Reading a nanobody interface around one acidic residue

E16 stands out on this target: it is the only acidic residue in a patch otherwise made of greasy, polar and basic side chains. The target is a thioredoxin family protein from Microbacteriaceae, and the binder is a nanobody. The patch combines a helix, running from P13 to R24, with a strand, L35 to S38, and two nearby residues, L6 and H8.

Every structure and every verdict on binding here comes from computation; nothing was measured in a laboratory.

Target sequence: MATIELLHIAGCPNSELTLVRLQRAVDNAMPSNTLITSTVVDSAETAAQVPFAGSPTILVDGVDLFPTDGRTTDLACRIYHTPNGPAGSPTQQQIEAALAAHG

Starting nanobody: QVQLVESGGGLVQAGGSLRLSCAASGRLSSSYAMGWFRQAPGKEREFVAVVAMSSGRTDYAHSVKGRFTISRDNAKNTVYLQMNSLKPEDTAVYYCAVIMFGEDNTLKTYWGQGTQVTVSS

In silico complex, binder last:
Amino acid sequence: MATIELLHIAGCPNSELTLVRLQRAVDNAMPSNTLITSTVVDSAETAAQVPFAGSPTILVDGVDLFPTDGRTTDLACRIYHTPNGPAGSPTQQQIEAALAAHG
Amino acid sequence: QVQLVESGGGLVQAGGSLRLSCAASGRLSSSYAMGWFRQAPGKEREFVAVVAMSSGRTDYAHSVKGRFTISRDNAKNTVYLQMNSLKPEDTAVYYCAVIMFGEDNTLKTYWGQGTQVTVSS
Repeated sequence: MATIELLHIAGCPNSELTLVRLQRAVDNAMPSNTLITSTVVDSAETAAQVPFAGSPTILVDGVDLFPTDGRTTDLACRIYHTPNGPAGSPTQQQIEAALAAHG
Repeated sequence: QVQLVESGGGLVQAGGSLRLSCAASGRLSSSYAMGWFRQAPGKEREFVAVVAMSSGRTDYAHSVKGRFTISRDNAKNTVYLQMNSLKPEDTAVYYCAVIMFGEDNTLKTYWGQGTQVTVSS
């Protein structure tokens, strides 16, 4: 059973849309009882304890769903490269594809 | 516990318009989204539209983009769905949803009871 975790900073405007997209992607691609949990990254110490790459970061089994070379302890927003250009959240389709490829 | 009160459904001829509204109350997170899903007879519930309540950012299903507009009144924890250019295939029960992390820190969707939209040809 995969564990899914959203790492985010409080007040990040990108988190609300990402959680919706993540829930939809999980509903489509994962078992019906798959849980998505939240970790608020509120300090450099907390950021150092998880593989945080900016807000939001999506982890599946503790691994960044969109691997980058840039773990960070900075409490900052993350940029995703999407078909519509750089954005603060991956697209619904990007999340679904990444979940399906997780294996 | 979150309560959702939907309104605005009904019967309309193809090409017509309806406006749905939904007010949320109860234990709402400081960061949440509201949206609309629909379920036609014999089909699975499908996503229609969502708005991030703080930022105002929106997503739409491809089938409704350009015809439906979601908006919110964040002060009233209320979401609206303006449905224009309605087609018979839009006939469904429309469910309001609140999507947020619950007190147990898991992501949850809270559903309204649904409102019927029927589009006649």

In the starting model, the nanobody surrounds E16 with small polar groups. The side chain of S31 hydrogen-bonds to it, as do the backbones of Y32, M53, S54 and S55; S54 adds a side-chain bond. Nearby, R57 hydrogen-bonds to N14, and D59 forms a salt bridge with R21. The third loop handles the greasy side: I99 sits against L19 and V20, F101 reaches L6, L19, I36, T37 and S38, and L107 nestles among L19, Q23 and I36 while its backbone pairs with that of I36. Each variant below changes the working design, meaning the best so far.

Variant 1: The changes are S31N and N105Q. S31 hydrogen-bonds to the target's E16, while the side chain of N105 bonds to the backbone of S38 and rests against that residue. The modelled interface deteriorates badly, and the starting design remains the working design. The model no longer settles on a reliable arrangement, so no new contacts can be read. Both replacements are longer than the originals, which may crowd a close fit, but the pair cannot be separated.

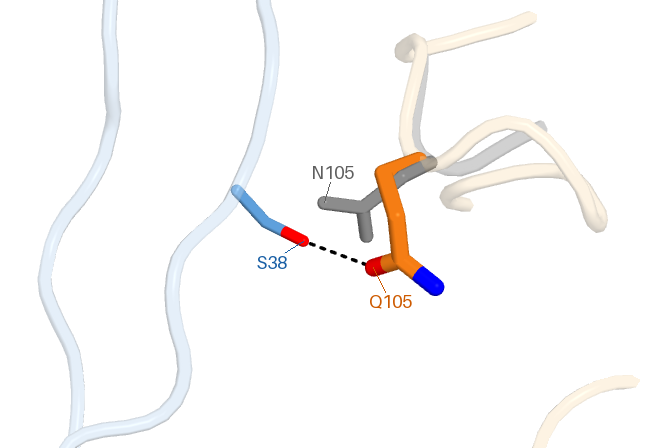
Close-up of N105Q, with the old side chain in gray, the new one in orange and the target's S38 in blue. Dashes in these pictures mark polar contacts in a single prediction; only those that persist from model to model count as bonds in the text.

Variant 2: N105G removes the side chain that holds S38, and T106I replaces a threonine that only brushes L35, I36 and T37. Predicted affinity stays about level, so the working design is unchanged. G105 now merely grazes the strand, while I106 rests against L35. A greasy contact gained may offset a polar one lost, though the two effects are not isolated.

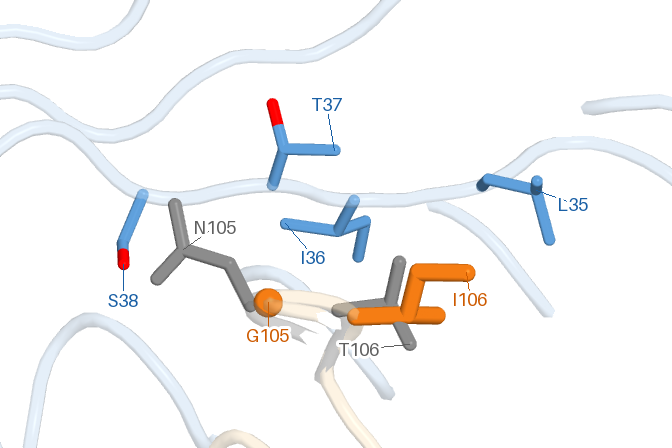
Close-up of N105G and T106I beside the target's L35, I36, T37 and S38.

Variant 3: A33M enlarges a small residue that lightly touches E16 and V20. L107T alters the leucine set among L19, Q23 and I36. Together they are predicted to diminish binding greatly, and the working design stays put. No dependable arrangement emerges. Threonine is smaller and more polar than leucine, a likely poor match for greasy neighbors, but the bulkier M33 could also be responsible.

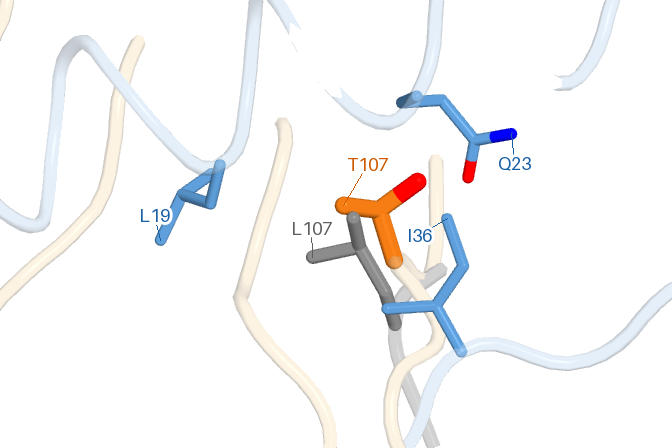
Close-up of L107T, laid onto the earlier design's pose, with the target's L19, Q23 and I36.

Variant 4: R57E reverses the charge of the residue that hydrogen-bonds to N14, and T106I returns, this time with N105 intact. The pair is predicted to improve binding, by a plain margin, and becomes the working design. E57 now lies against L17 and I106 against L35, while S31 gains packing on E16. N105 loses its side-chain contacts with S38, and I99 its contact with L19. Exchanging a positive charge for a negative one may suit a helix that carries R21 and R24, although no direct contact between E57 and either arginine appears.

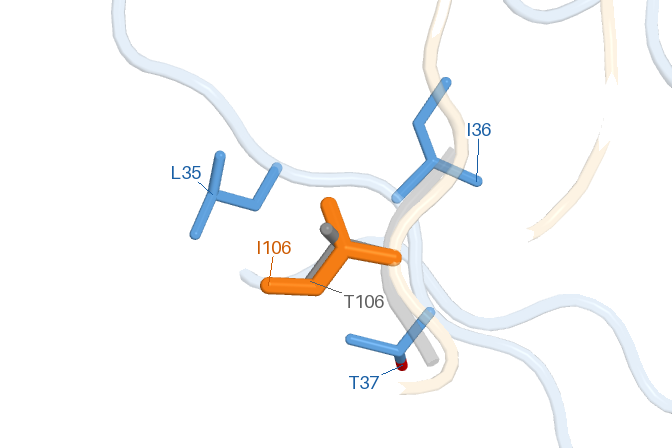
Close-up of T106I beside the target's L35, I36 and T37.

Variant 5: F101K puts a charged chain where an aromatic ring touches L6, L19, I36, T37 and S38. L107Y puts a larger, polar-tipped ring where leucine meets L19, Q23 and I36. Predicted affinity falls sharply, and the variant 4 design carries on. The model finds no trustworthy arrangement. Lysine's charge is an unlikely partner for such greasy surroundings, yet Y107 may share the blame.

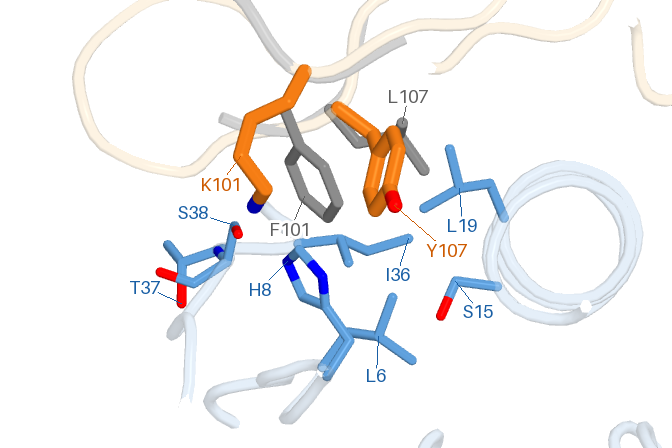
Close-up of L107Y and F101K, laid onto the earlier design's pose, with the target's L6, H8, S15, L19, I36, T37 and S38.

Variant 6: L107F is a single change, swapping the same leucine for a greasy but bulkier ring. The modelled interface deteriorates severely, and the working design is kept. Again the arrangement cannot be read with confidence. Since phenylalanine is as greasy as this site could ask for, size is the likelier problem.

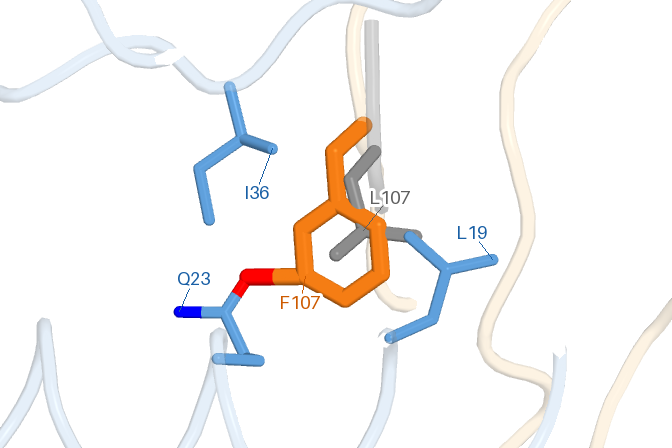
Close-up of L107F beside the target's L19, Q23 and I36.

Variant 7: S31D gives an acid to the position that hydrogen-bonds to and packs against E16, and F101Y adds a hydroxyl to the ring that spans L6, L19 and the strand. This pair is predicted to impair binding by a large margin; the working design does not move. No reliable contacts can be described. An aspartate facing E16 would bring two negative charges together, a plausible cause, though Y101 is not ruled out.

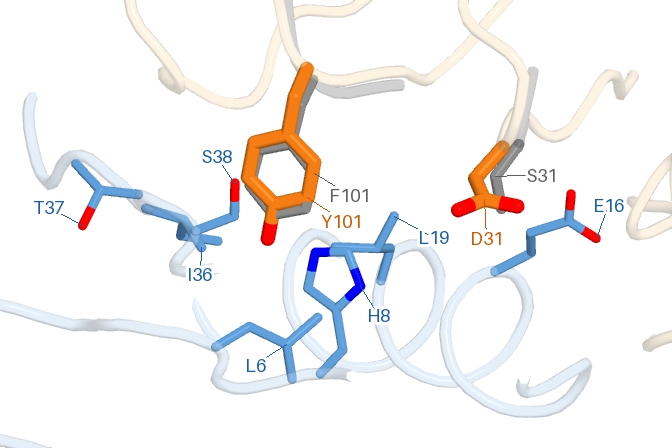
Close-up of F101Y and S31D beside the target's L6, H8, E16, L19, I36, T37 and S38.

Variant 8: S31Y places a large aromatic residue next to E16, and F101I trims the ring in the greasy pocket to a branched chain. Predicted affinity is essentially unchanged, so the variant 4 design continues. Y31 covers P13 and E16, while I101 keeps L19 and S38 but gives up L6, I36 and T37. The gain in surface at 31 may compensate for the loss at 101.

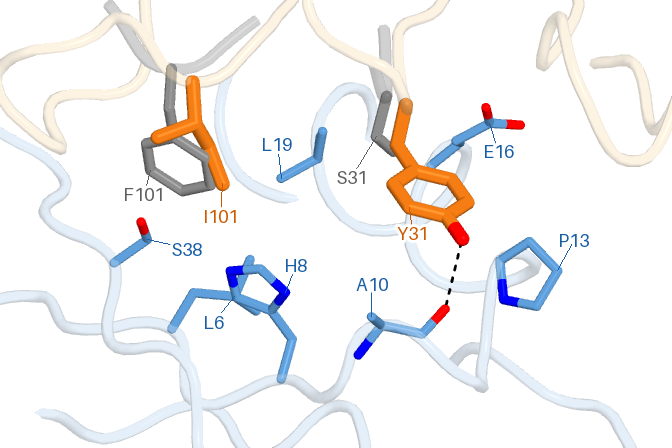
Close-up of F101I and S31Y beside the target's L6, H8, A10, P13, E16, L19 and S38.

Variant 9: S31M trades the serine at E16 for a long, greasy chain, and A33V slightly enlarges the alanine that grazes E16 and V20. Together they are predicted to boost binding plainly, and this becomes the working design. M31 reaches H8, E16 and L19; V33 sits firmly on E16 and V20. The backbone bond from M53 to E16 disappears, but S55 gains one. Added greasy surface probably helps, with credit shared between the two.

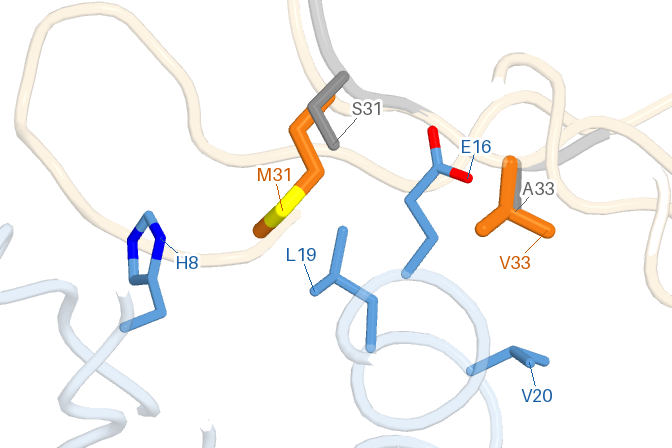
Close-up of S31M and A33V beside the target's H8, E16, L19 and V20.

Variant 10: M100Y acts alone on a methionine that only skims L19. The modelled interface deteriorates, and the variant 9 design is retained. Y100 holds no lasting contact with the target, V33 drops V20, and I99 drops L19. T109 does pick up a hydrogen bond to Q23. The bulky ring may disturb its neighbors without earning a contact of its own.

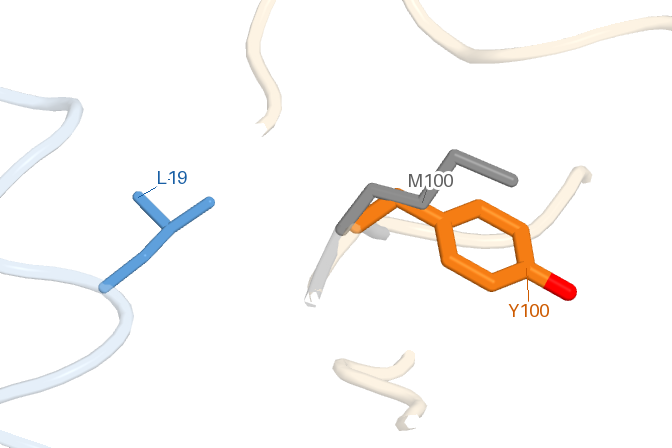
Close-up of M100Y beside the target's L19.

Variant 11: I99H replaces a greasy residue lying on L19 and V20, and L107G removes the leucine side chain among L19, Q23 and I36. Predicted affinity drops steeply, leaving the working design as it was. H99 keeps only V20, and G107 just skims L19 and S38. M31 also leaves H8 and L19. Loss of greasy surface is the likely reason, though the two changes are not told apart.

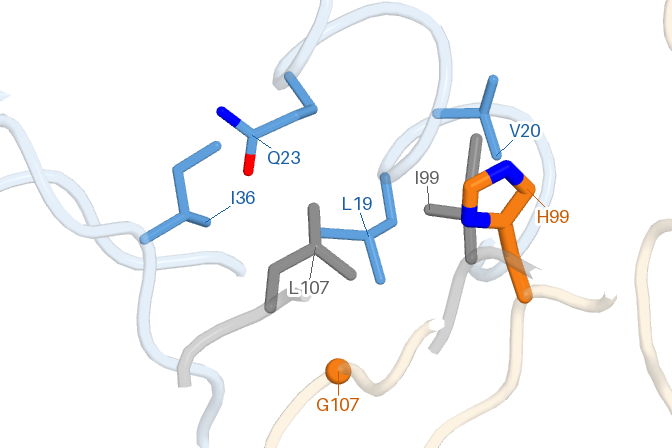
Close-up of L107G and I99H beside the target's L19, V20, Q23 and I36.

Variant 12: V33I adds a single carbon to the valine on E16 and V20. It is predicted to diminish binding, and the working design holds. I33 actually gains L19, but M31 lets go of that same leucine, A52 loses L17, and D59 shifts its salt bridge from R21 to R24. The extra bulk seems to displace neighbors that were already well placed.

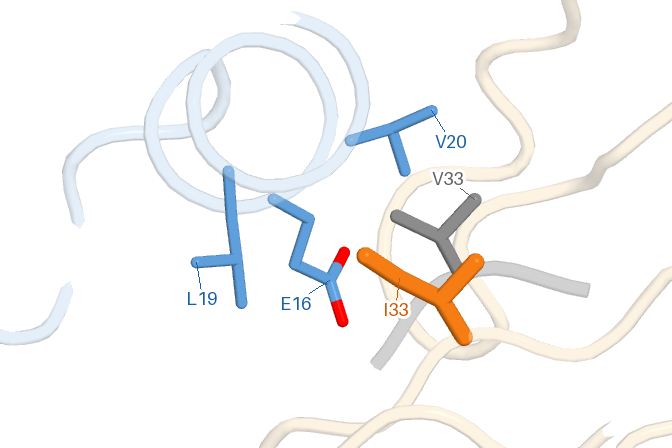
Close-up of V33I beside the target's E16, L19 and V20.

Variant 13: S54Y alters a serine that bonds to E16 through both backbone and side chain, and E57Y replaces the glutamate lying on N14 and L17. The pair is predicted to impair binding, so nothing is carried forward. Y54 retains only the backbone bond; Y57 covers L17 and V20. M31 loses L19 and V33 loses E16. Two large rings may be too much bulk here, but neither was tried alone.

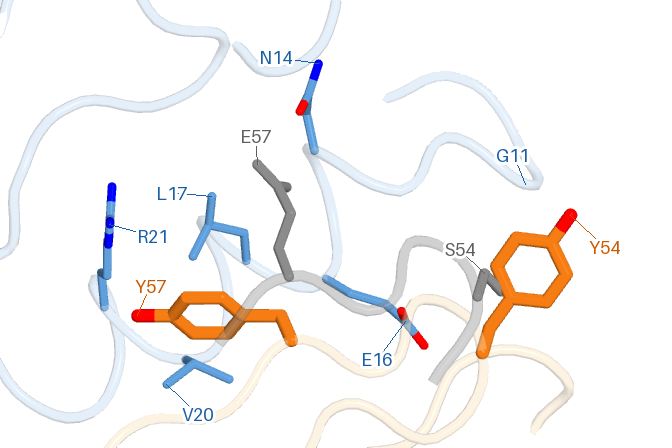
Close-up of E57Y and S54Y beside the target's G11, N14, E16, L17, V20 and R21.

Variant 14: L107K, on its own, puts a charge at the leucine among L19, Q23 and I36. Predicted affinity falls by a wide margin, and the variant 9 design stays. Oddly, K107 keeps all the leucine's contacts and adds a hydrogen bond to Q23, so its local contacts do not explain the result. A charge held against greasy residues is a possible cost.

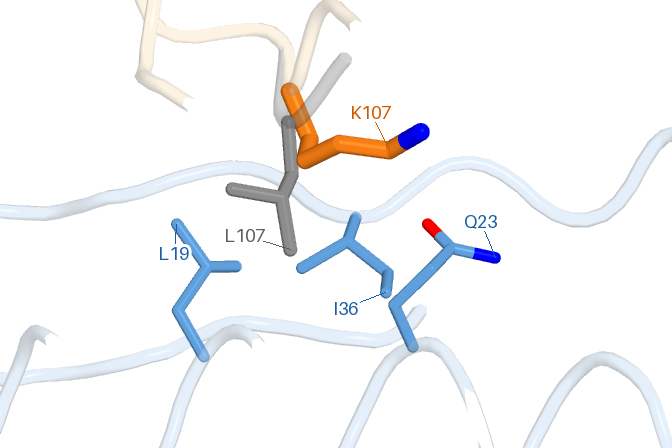
Close-up of L107K beside the target's L19, Q23 and I36.

Variant 15: M53S is another single change, replacing a long greasy chain that merely brushes E16 with a short polar one. The modelled interface improves plainly, making this the working design. S53 hydrogen-bonds to E16, V33 adds L17, and F47 adds V20. A small hydroxyl is a natural partner for a carboxylate, which likely accounts for part of the gain.

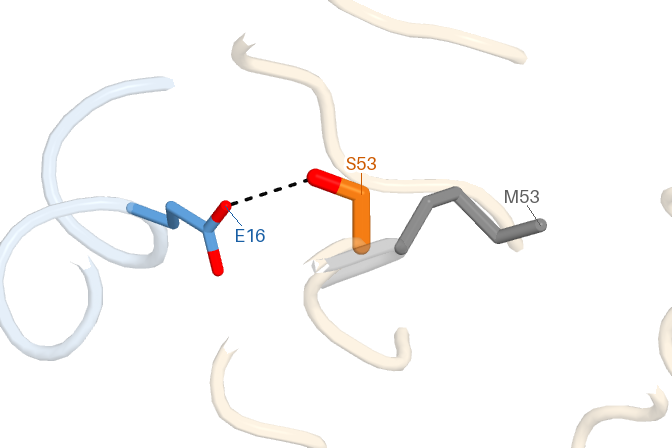
Close-up of M53S beside the target's E16.

Variant 16: Y32H changes a tyrosine that lightly touches E16 and L19. Predicted affinity holds about steady, and the variant 15 design remains. H32 still grazes L19. The backbone of S53 gains a bond to E16 while the side chain of S55 loses one, a roughly even exchange.

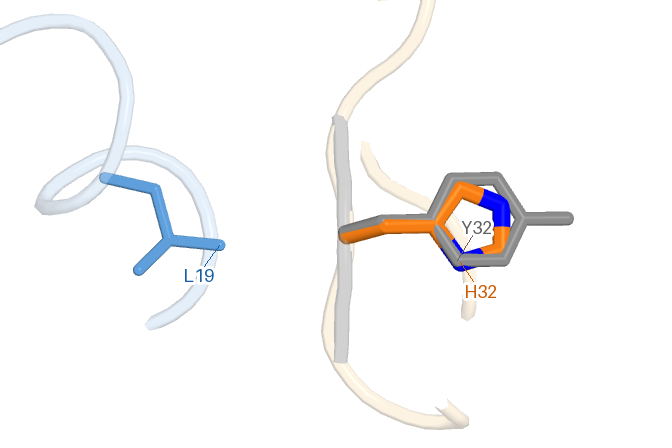
Close-up of Y32H beside the target's L19.

Variant 17: Y32H appears again, joined by I99L at the residue resting on L19 and V20. Once more there is little predicted difference, so the working design is unchanged. L99 keeps V20 and trades L19 for Q23, while S55 loses its side-chain bond to E16. Leucine and isoleucine are similar in size and greasiness, which fits the flat result.

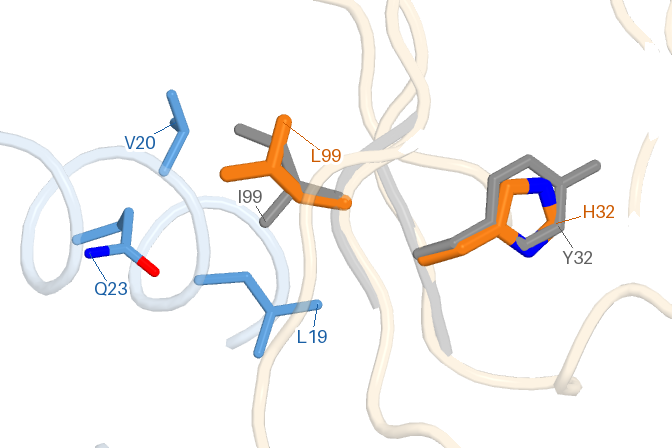
Close-up of I99L and Y32H beside the target's L19, V20 and Q23.

Variant 18: Y32I swaps the tyrosine that skims E16 and L19 for a greasy, non-aromatic residue. It is predicted to diminish binding heavily, and the working design stands. I32 barely meets E16; V33 loses L17, F47 loses V20, and S55 loses its side-chain bond to E16. Because histidine is tolerated here, an aromatic ring may matter, but these light contacts do not fully explain so large a drop.

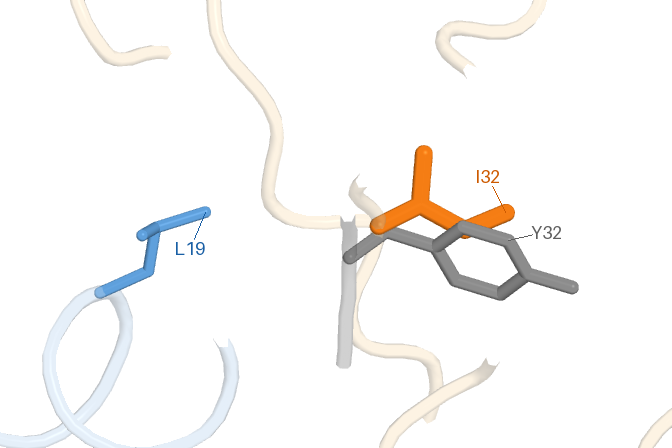
Close-up of Y32I beside the target's L19.

The overall best is therefore the variant 15 design, which carries S31M, A33V, M53S, R57E and T106I. It is predicted to bind far better than the starting nanobody.

Final nanobody: QVQLVESGGGLVQAGGSLRLSCAASGRLSSMYVMGWFRQAPGKEREFVAVVASSSGETDYAHSVKGRFTISRDNAKNTVYLQMNSLKPEDTAVYYCAVIMFGEDNILKTYWGQGTQVTVSS

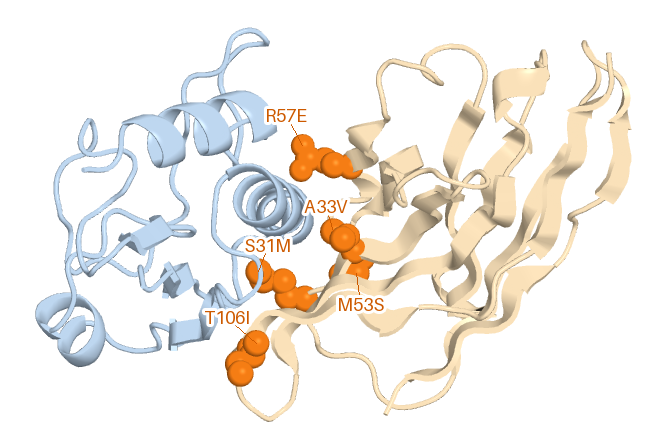
The whole final complex, with the target in pale blue, the binder in pale orange, and the side chains that differ from the start as orange spheres.

What does this target want from a binder? Around E16, the predictions favor small hydroxyl side chains at 53 and 54, with the clearest evidence at 53, where serine improved the model by itself. Beside them, a long greasy residue at 31 and a valine at 33 work well as a pair. Isoleucine at 33 is already too much, and an acid at 31 is best avoided, though it was tried only alongside another change.

Against L19, Q23 and I36, position 107 wants leucine. Phenylalanine and lysine each fail there alone in the predictions, and every pair that altered this residue fared far worse. Position 101 favors a greasy side chain: phenylalanine makes the broadest contacts, isoleucine was tolerated in one pair, and the pairs bringing lysine or tyrosine did poorly. At 99, isoleucine or leucine appears suitable.

Toward the basic side of the helix, D59 pairs with R21, and glutamate at 57 belongs to a favorable pair with isoleucine at 106, so their separate shares are unknown. Position 32 seems to prefer an aromatic ring, and 100 is better left as methionine than made tyrosine. Overall, the predictions favor small polar groups at the acid, snug greasy ones on the leucines, and restraint with bulk.